# Side chains at the interface of a minibinder and a bacterial cation transporter

The starting design is a helical minibinder of 68 residues, set against a bacterial cation transporter, or possibly one domain of it.

Target: MDYQILHTTLGRFRIRVPDLSNNPHYARRLDWLVASLDFVTDVRINVQTGSLIIHYEASEVLSGTLLENIFTAIRQASITEIPHSYLLFER

Starting binder: LSVSEALDIIFRIAKERGLSAREAYKLNFSMKKSGLISKEVALEVLFRLRAMRDEFPKSAEEAAEEAQ

Backbone model:
């Protein structure tokens, strides 16, 4: 339900999302949604700590705009279906 | 460009220049931004690069980030 911005640096956000803890289905949906956002170069999720780490191209986007899109993805990941092909690239 | 063509280019450049996985992700983004690959291709390439990240040298930044 809630999230907390833990750390920001230029080109990187770290956000605690409690719903990520021990919820791998939610985590994969969130990973896909955030990776699909414009200007995002990489997404990492740590399900042990419930951490979402986003790398993005800071020269191309206002950080506040990207954060709003990330927050929307956090809320949408509970209801969004993802392409089956994404599930095939898990490691 | 296709997913496999983009991967070939990224790995060739990474081998020539000693790129880390992070630098390869940025290269993928640059190819998307320049129009060489579509958003859909770039997304699939990203997930493949993440799955193959152990084939890249680890940077000190990546090691520190994984410890967080």
């Amino acid at each position: 339900m809630d999230y907390q911005i833990l750390h920001t640096t230029l080109g990187r956000f770290r956000i605690r999302v409690p719903d990520l803890s021990n919820n791998p289905h939610y985590a994969r949906r969130l990973d896909w949604l955030v990776a699909s956002l414009d200007f995002v170069t990489d997404v990492r999720i740590n399900v042990q700590t419930g951490s979402l780490i986003i790398h993005y191209e800071a020269s191309e986007v206002l950080s506040g705009t990207l954060l709003e899109n990330i927050f929307t993805a956090i809320r949408q990941a509970s209801i969004t279906e993802i392409p089956h092909s994404y599930l095939l690239f898990e490691r | 460009l296709s997913v496999s063509e983009a991967l070939d280019i990224i790995f060739r450049i990474a081998k020539e220049r000693g790129l880390s996985a992070r630098e390869a992700y940025k290269l993928n983004f640059s190819m998307k931004k320049s129009g060489l690959i579509s958003k859909e291709v770039a997304l699939e390439v990203l997930f493949r690069l993440r799955a193959m990240r152990d084939e890249f040298p680890k940077s000190a930044e990546e090691a520190a980030e994984e410890a967080q």

Binder helix 2 lies against the target's strands and loops, helix 3 covers the helical patch around target W32, and helix 4 and the tail reach target R12 and R14. Every structure and effect here comes from prediction, and no binding was measured. Each step changes the baseline, the best design so far.

## Step 1: F29K, F47V, R50Y

Problem: F29 in helix 2 rests on target F39, T41 and E57. In helix 3, F47 lies against target W32, A35, Y86 and F89, and R50 pairs with target D31 and D42. What happens when all three change?

Solution: Predicted affinity decreases sharply, and the binder has no reliable placement. Lost aromatic packing and lost salt bridges are both plausible causes.

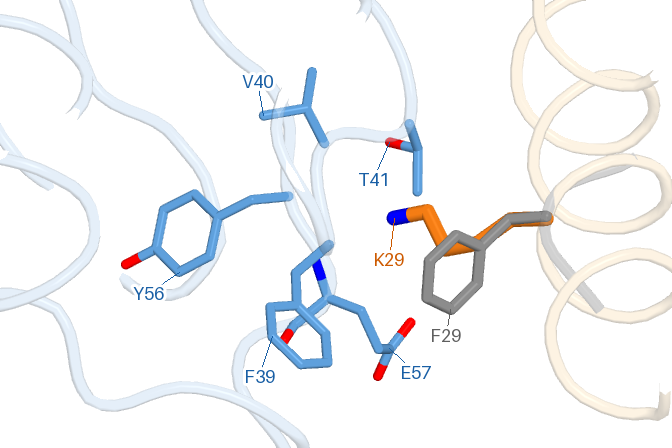
F29K overlaid on the earlier pose near target F39, T41 and E57, with the old side chain gray, the new orange and the target blue. Each close-up shows one of several predicted models, with close polar atoms joined by dashes; the description keeps to bonds found in a majority of the models.

## Step 2: F29E, L46I

Problem: F29 shares target T41 with L46 of helix 3. How do an acid and a branched isomer compare?

Solution: They are far inferior by the score, with no dependable pose. Glutamate beside target E57 may be repelled, though L46I could contribute.

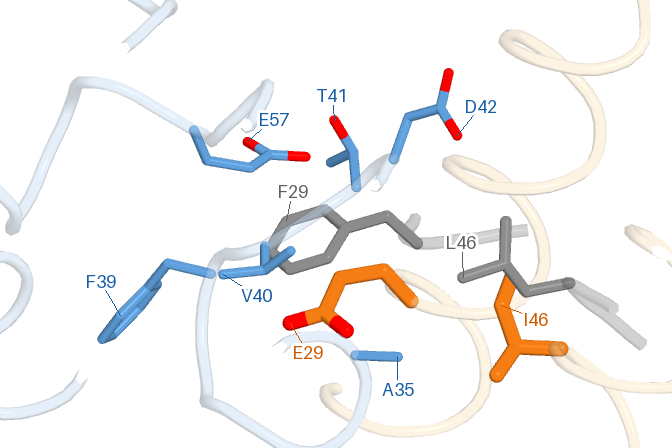
F29E and L46I near target F39, T41 and E57.

## Step 3: R22E, Q68T

Problem: R22 in helix 2 touches target D42 and H55, close to R44. Terminal Q68 hydrogen-bonds to target R14. What do charge reversal and a shorter tail residue do?

Solution: They are expected to reduce affinity, and docking is uncertain. E22 might repel target D42, while threonine may fall short of target R14.

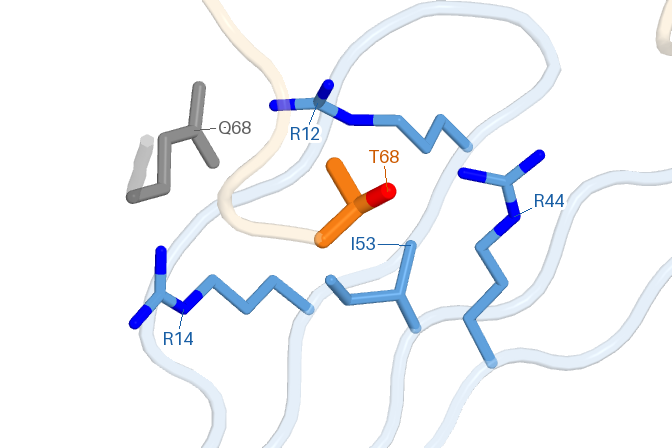
Q68T overlaid on the earlier pose near target R12 and R14.

## Step 4: F29Y, F47V, E66Q

Problem: Both phenylalanines pack against the target, and E66 in helix 4 pairs with target R44. How much do these replacements matter?

Solution: Predicted affinity is essentially unchanged, so the baseline stays. Y29 keeps the packing and hydrogen-bonds to target E60, V47 retains only target Y86 and F89, and Q66 disengages. Valine's tolerance here suggests that step 1 suffered mainly from F29K or R50Y.

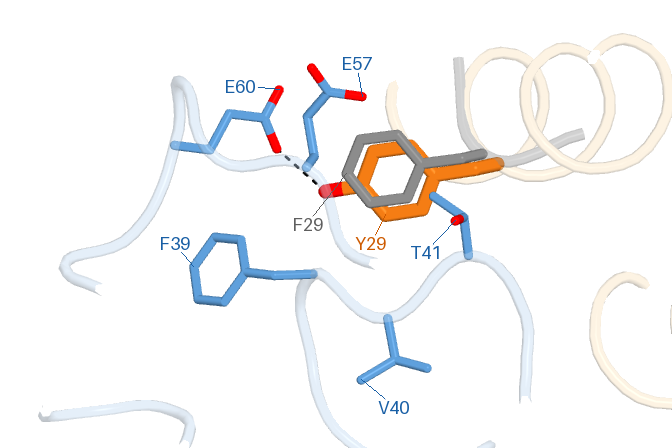
F29Y near target F39, E57 and E60.

## Step 5: R22W, Y25G, E66T

Problem: R22 and its helix 2 neighbour Y25 both touch target D42, while E66 pairs with target R44. What follows from replacing them?

Solution: The variant is inferior by the score and cannot be placed reliably. Glycine may remove packing and loosen the helix, but its effect is not isolated.

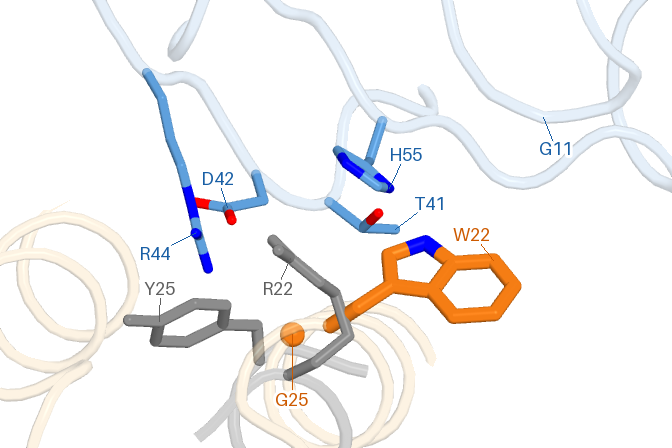
R22W and Y25G near target D42, R44 and H55.

## Step 6: R22Y, R50L, E66N

Problem: These residues form salt bridges to target D31, D42 and R44. Can neutral side chains substitute?

Solution: Predicted affinity decreases steeply, leaving no trustworthy pose. Since step 4 tolerates losing the E66 charge, the arginines are the likelier cause.

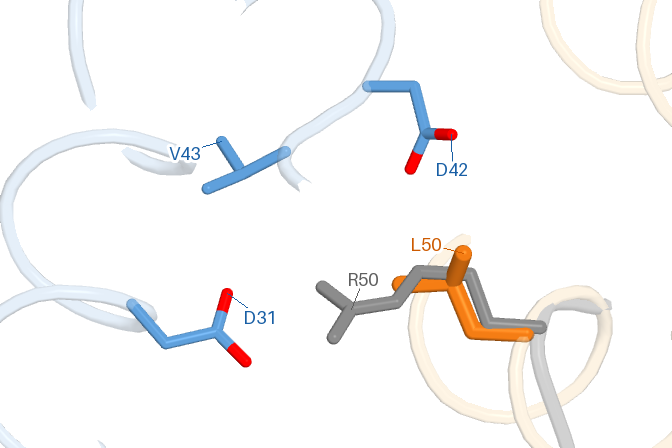
R50L overlaid on the earlier pose near target D31, D42 and V43.

## Step 7: Y25L, S34A, A63E

Problem: Y25 leans on target D42, whereas S34 in helix 2 and A63 in helix 4 make no lasting contact. What should we expect?

Solution: The combination is expected to enhance affinity greatly and becomes the baseline. L25 still touches target D42. R50 trades its D42 bridge for a hydrogen bond to the target's V43 backbone, and E66 releases target R44. These contacts hardly explain the gain; the helix-friendly A34 may help.

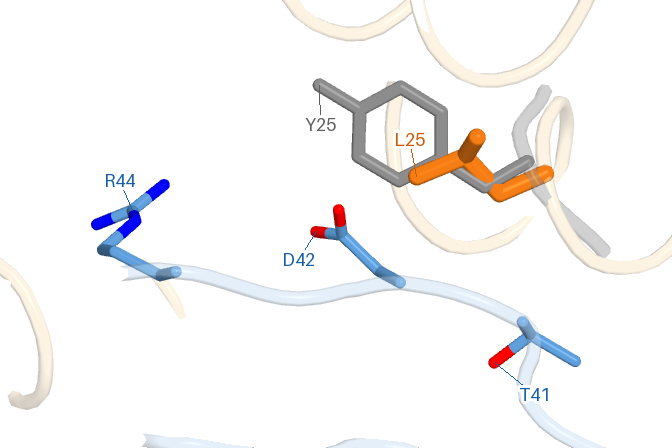
Y25L near target T41, D42 and R44.

## Step 8: L43K, E65V

Problem: L43 in helix 3 covers target W32, A35 and S36. E65 in helix 4 pairs with target R12 and hydrogen-bonds to H55. Can they trade chemical character?

Solution: The result is far inferior by the score, with its position unresolved. Lysine probably suits the largely nonpolar patch poorly, and valine cannot make either polar bond.

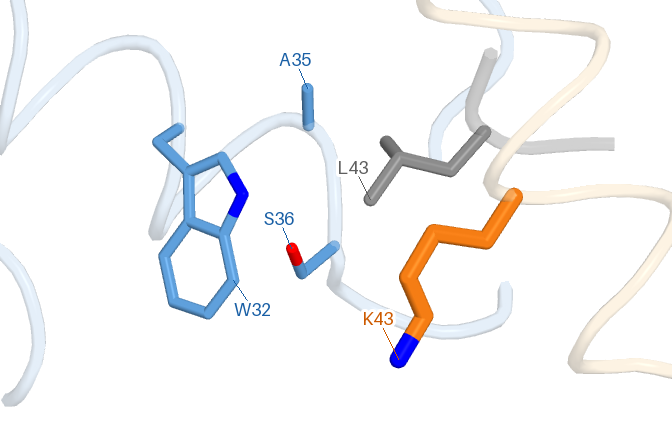
L43K near target W32, A35 and S36.

## Step 9: L43F, F47Y

Problem: L43 and F47 share target W32 and A35. What does added bulk do?

Solution: Predicted affinity decreases substantially. F43 additionally reaches target Y86, but Y47 leaves target W32 and A35, touching Y86 and R91. The rings may crowd each other.

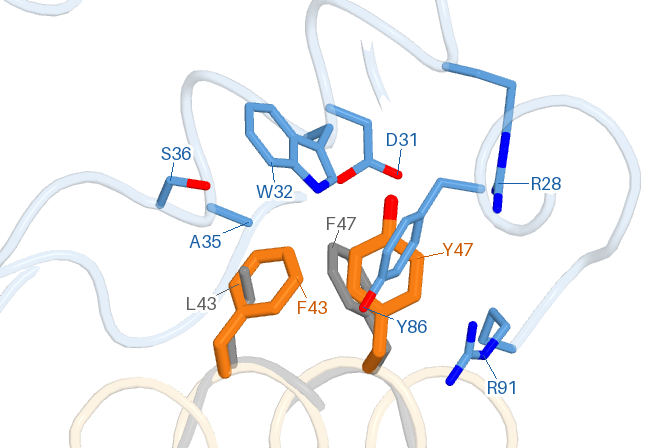
L43F and F47Y near target W32, A35 and Y86.

## Step 10: K32R, L46K

Problem: K32 in helix 2 has no stable partner, and L46 only grazes target A35, V40, T41 and D42. How do these basic replacements fare?

Solution: They are superior by the score and are carried forward. R32 pairs with target D38, while K46 hydrogen-bonds to the backbone of target A35, L37 and V40. Carbonyls exposed at the end of a target helix likely welcome lysine's charge, though either change could supply the gain.

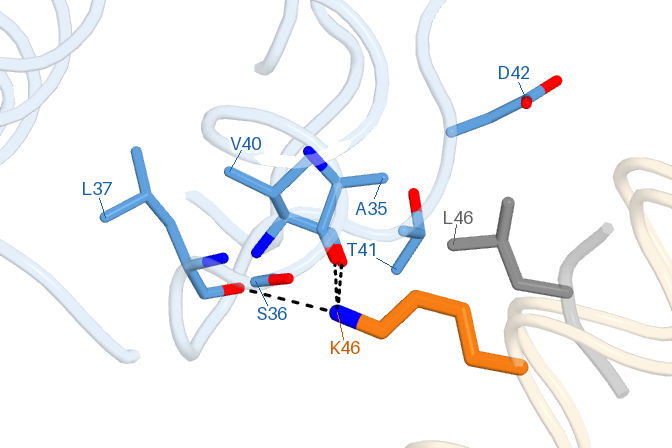
L46K near target A35, L37 and V40.

## Step 11: R32F, K46E

Problem: R32 holds target D38, and K46 holds the neighbouring backbone. What if they become aromatic and acidic?

Solution: This is expected to reduce affinity severely, and no convincing pose emerges. Phenylalanine cannot form the salt bridge, and glutamate would probably repel the carbonyl oxygens.

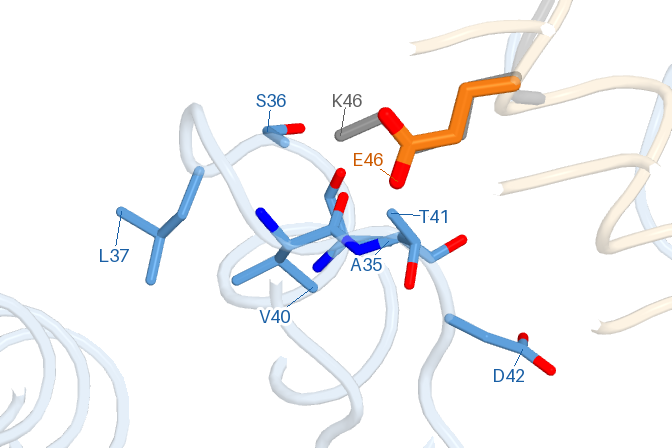
K46E overlaid on the earlier pose near target A35, L37 and V40.

## Step 12: K39D, R48Y

Problem: In helix 3, K39 pairs with target D38 and R48 touches target F89. What happens without their positive charges?

Solution: The variant is level by the score and is not adopted. D39 disengages, while Y48 keeps the F89 contact. The K39 bridge seems dispensable, perhaps because R32 also serves target D38.

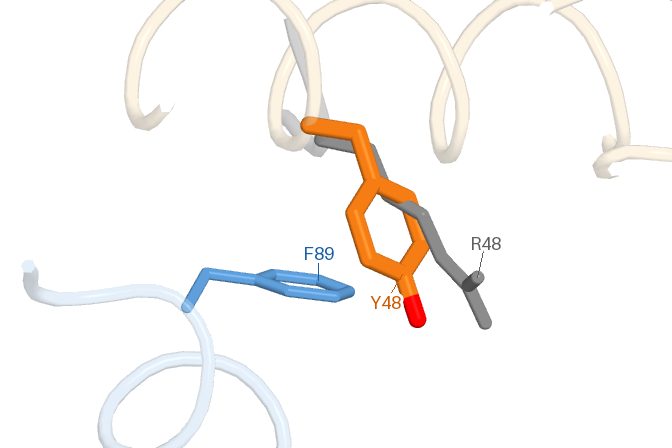
R48Y beside target F89.

## Step 13: L25E, E44R

Problem: L25 rests on target T41 and D42, and E44 in helix 3 brushes target F89. What do an added acid and a charge reversal bring?

Solution: Predicted affinity holds about steady, and so does the baseline. E25 keeps only target T41, and binder R44 skims target E90. Position 25 apparently need not be hydrophobic.

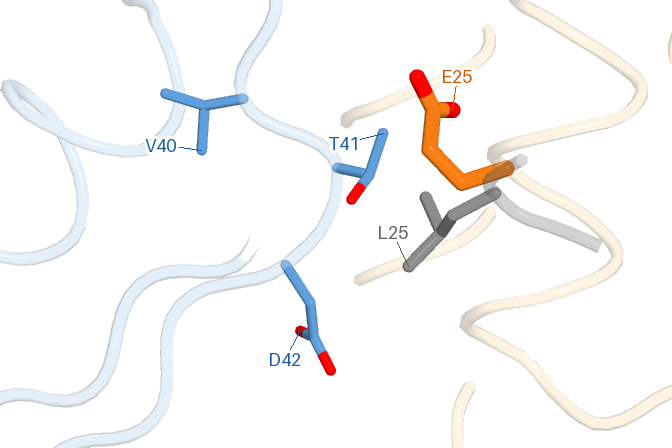
L25E near target T41 and D42.

## Step 14: L25N, F29M

Problem: L25 covers target T41 and D42, while F29 now meets target F39, E57 and E60. Can an amide and a flexible chain stand in?

Solution: Predicted affinity decreases markedly. N25 hydrogen-bonds to the target's T41 backbone and M29 touches target F39, T41 and E57, but R50 loses its bridge to target D42, which had re-formed. The missing ring at 29 may matter.

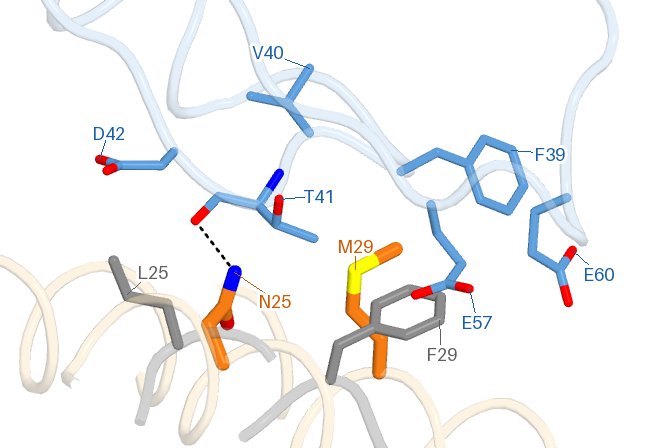
L25N and F29M near target F39, T41 and E57.

## Step 15: L25F, R32M

Problem: L25 touches target T41 and D42, and R32 pairs with target D38. How does a more hydrophobic helix 2 perform?

Solution: It is far inferior by the score. F25 keeps both contacts, M32 has none, and R50 again loses target D42. Either the ring's bulk or the missing charge could be responsible.

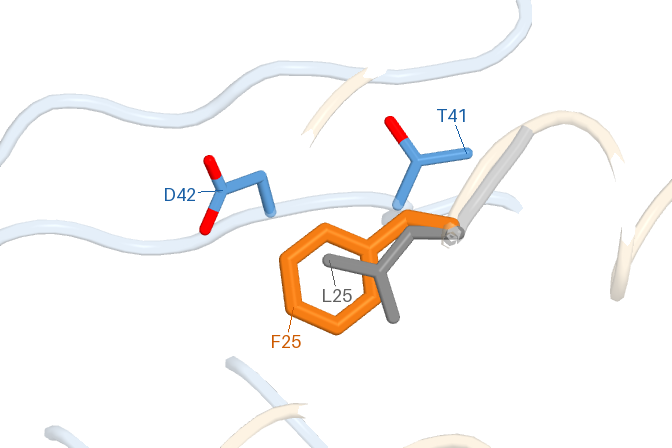
L25F beside target T41 and D42.

## Step 16: E55I, E65I

Problem: E55 in helix 3 has no steady partner, while E65 engages target R12, I53 and H55. What does isoleucine do at both?

Solution: The pair is expected to reduce affinity. Neither isoleucine holds the target, and Q68 loses a hydrogen bond to target R12. Together with step 8, this suggests that the acid at 65 anchors the binder's end.

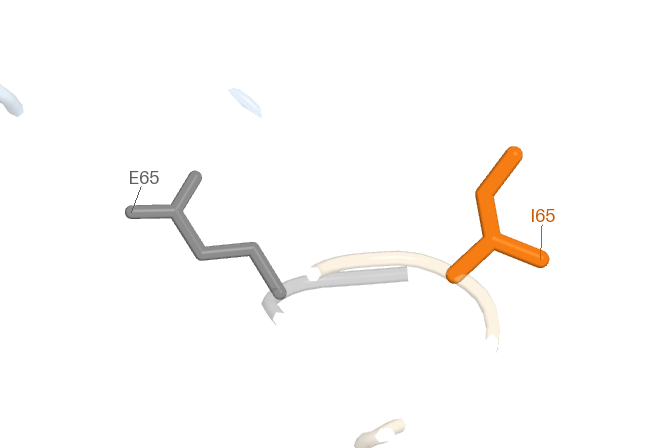
E65I, with the old binder overlaid on the new pose and no target residue near enough to draw.

## Step 17: D54S, E55Y

Problem: D54 in helix 3 pairs with target R91, and neighbouring E55 is free. What does removing both acids do?

Solution: Predicted affinity increases, making this the baseline. Neither new residue contacts the target steadily, and R48 and A51 leave target F89. The contacts do not account for the improvement.

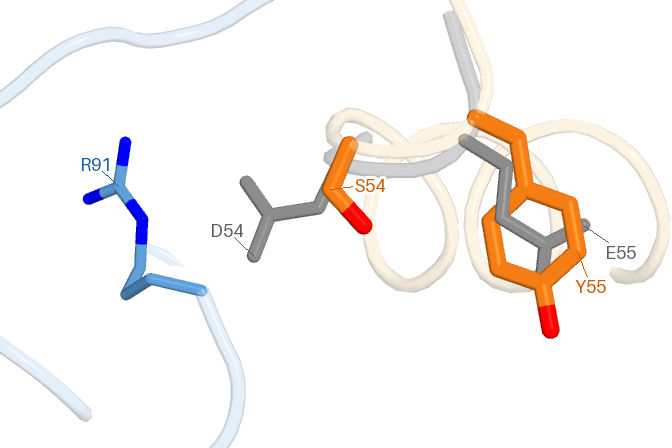
D54S and E55Y near target R91.

## Step 18: R22L, L25N, K39S

Problem: R22 hydrogen-bonds to target H55, L25 covers target T41 and D42, and K39 touches target D38. Will smaller, neutral residues serve?

Solution: They are expected to reduce affinity strongly. L22 touches target H55 and T41 without hydrogen bonding, N25 keeps only T41, and S39 disengages. Given step 12, positions 22 and 25 are the likelier causes.

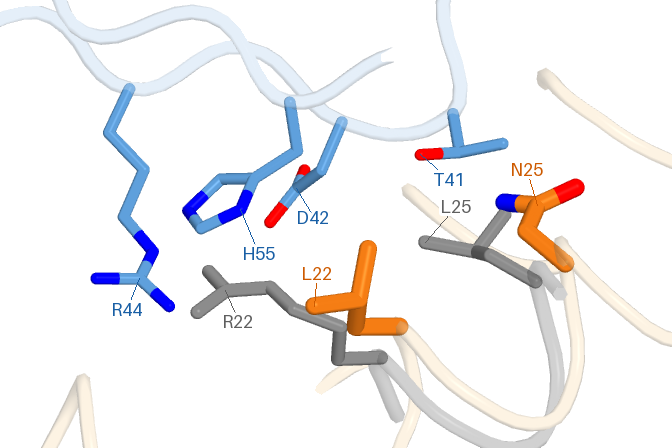
R22L and L25N near target T41, D42 and H55.

## Step 19: L43I, R53F

Problem: L43 rests on target S36, and R53 in helix 3 pairs with target D42 while lying against R44. What does exchanging both do?

Solution: The variant is far inferior by the score. I43 scarcely reaches target S36, and F53 keeps target R44 but loses the bridge. Those losses probably outweigh any relief of repulsion between the arginines.

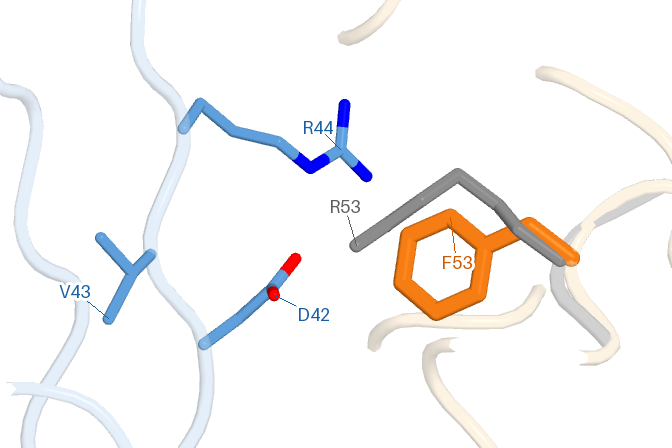
R53F near target D42 and R44.

## What the target wants from a binder

The best design comes from step 17 and carries Y25L, K32R, S34A, L46K, D54S, E55Y and A63E. It is far superior to the start by the score, with a confidently predicted interface.

Final binder: LSVSEALDIIFRIAKERGLSAREALKLNFSMRKAGLISKEVALEVKFRLRAMRSYFPKSAEEEAEEAQ

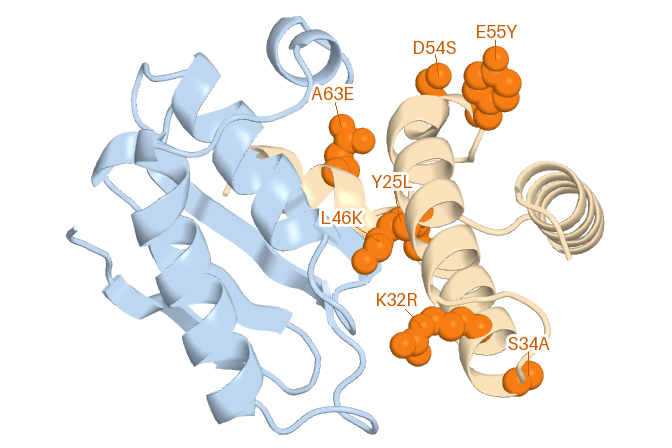
The final complex, with the target pale blue, the binder pale orange and changed side chains as orange spheres.

The predictions favor positive side chains facing the target's acids and exposed backbone: R32 for target D38, K46 for the carbonyls of target A35, L37 and V40, R50 for target D31 and D42, and R53 for target D42. They also favor R22 beside target H55 and an acid at 65 facing target R12.

For packing, they favor an aromatic ring at 29 over target F39, leucine at 25 and 43, and phenylalanine at 47 against target W32 and Y86. Glutamate at 25 and valine at 47 appear tolerable.

They disfavor charge at 29 or 43, an acid at 46, extra bulk at 43 and 47 together, and removal of the interface arginines or E65. Because changes always come in groups, each preference for a single position remains an inference.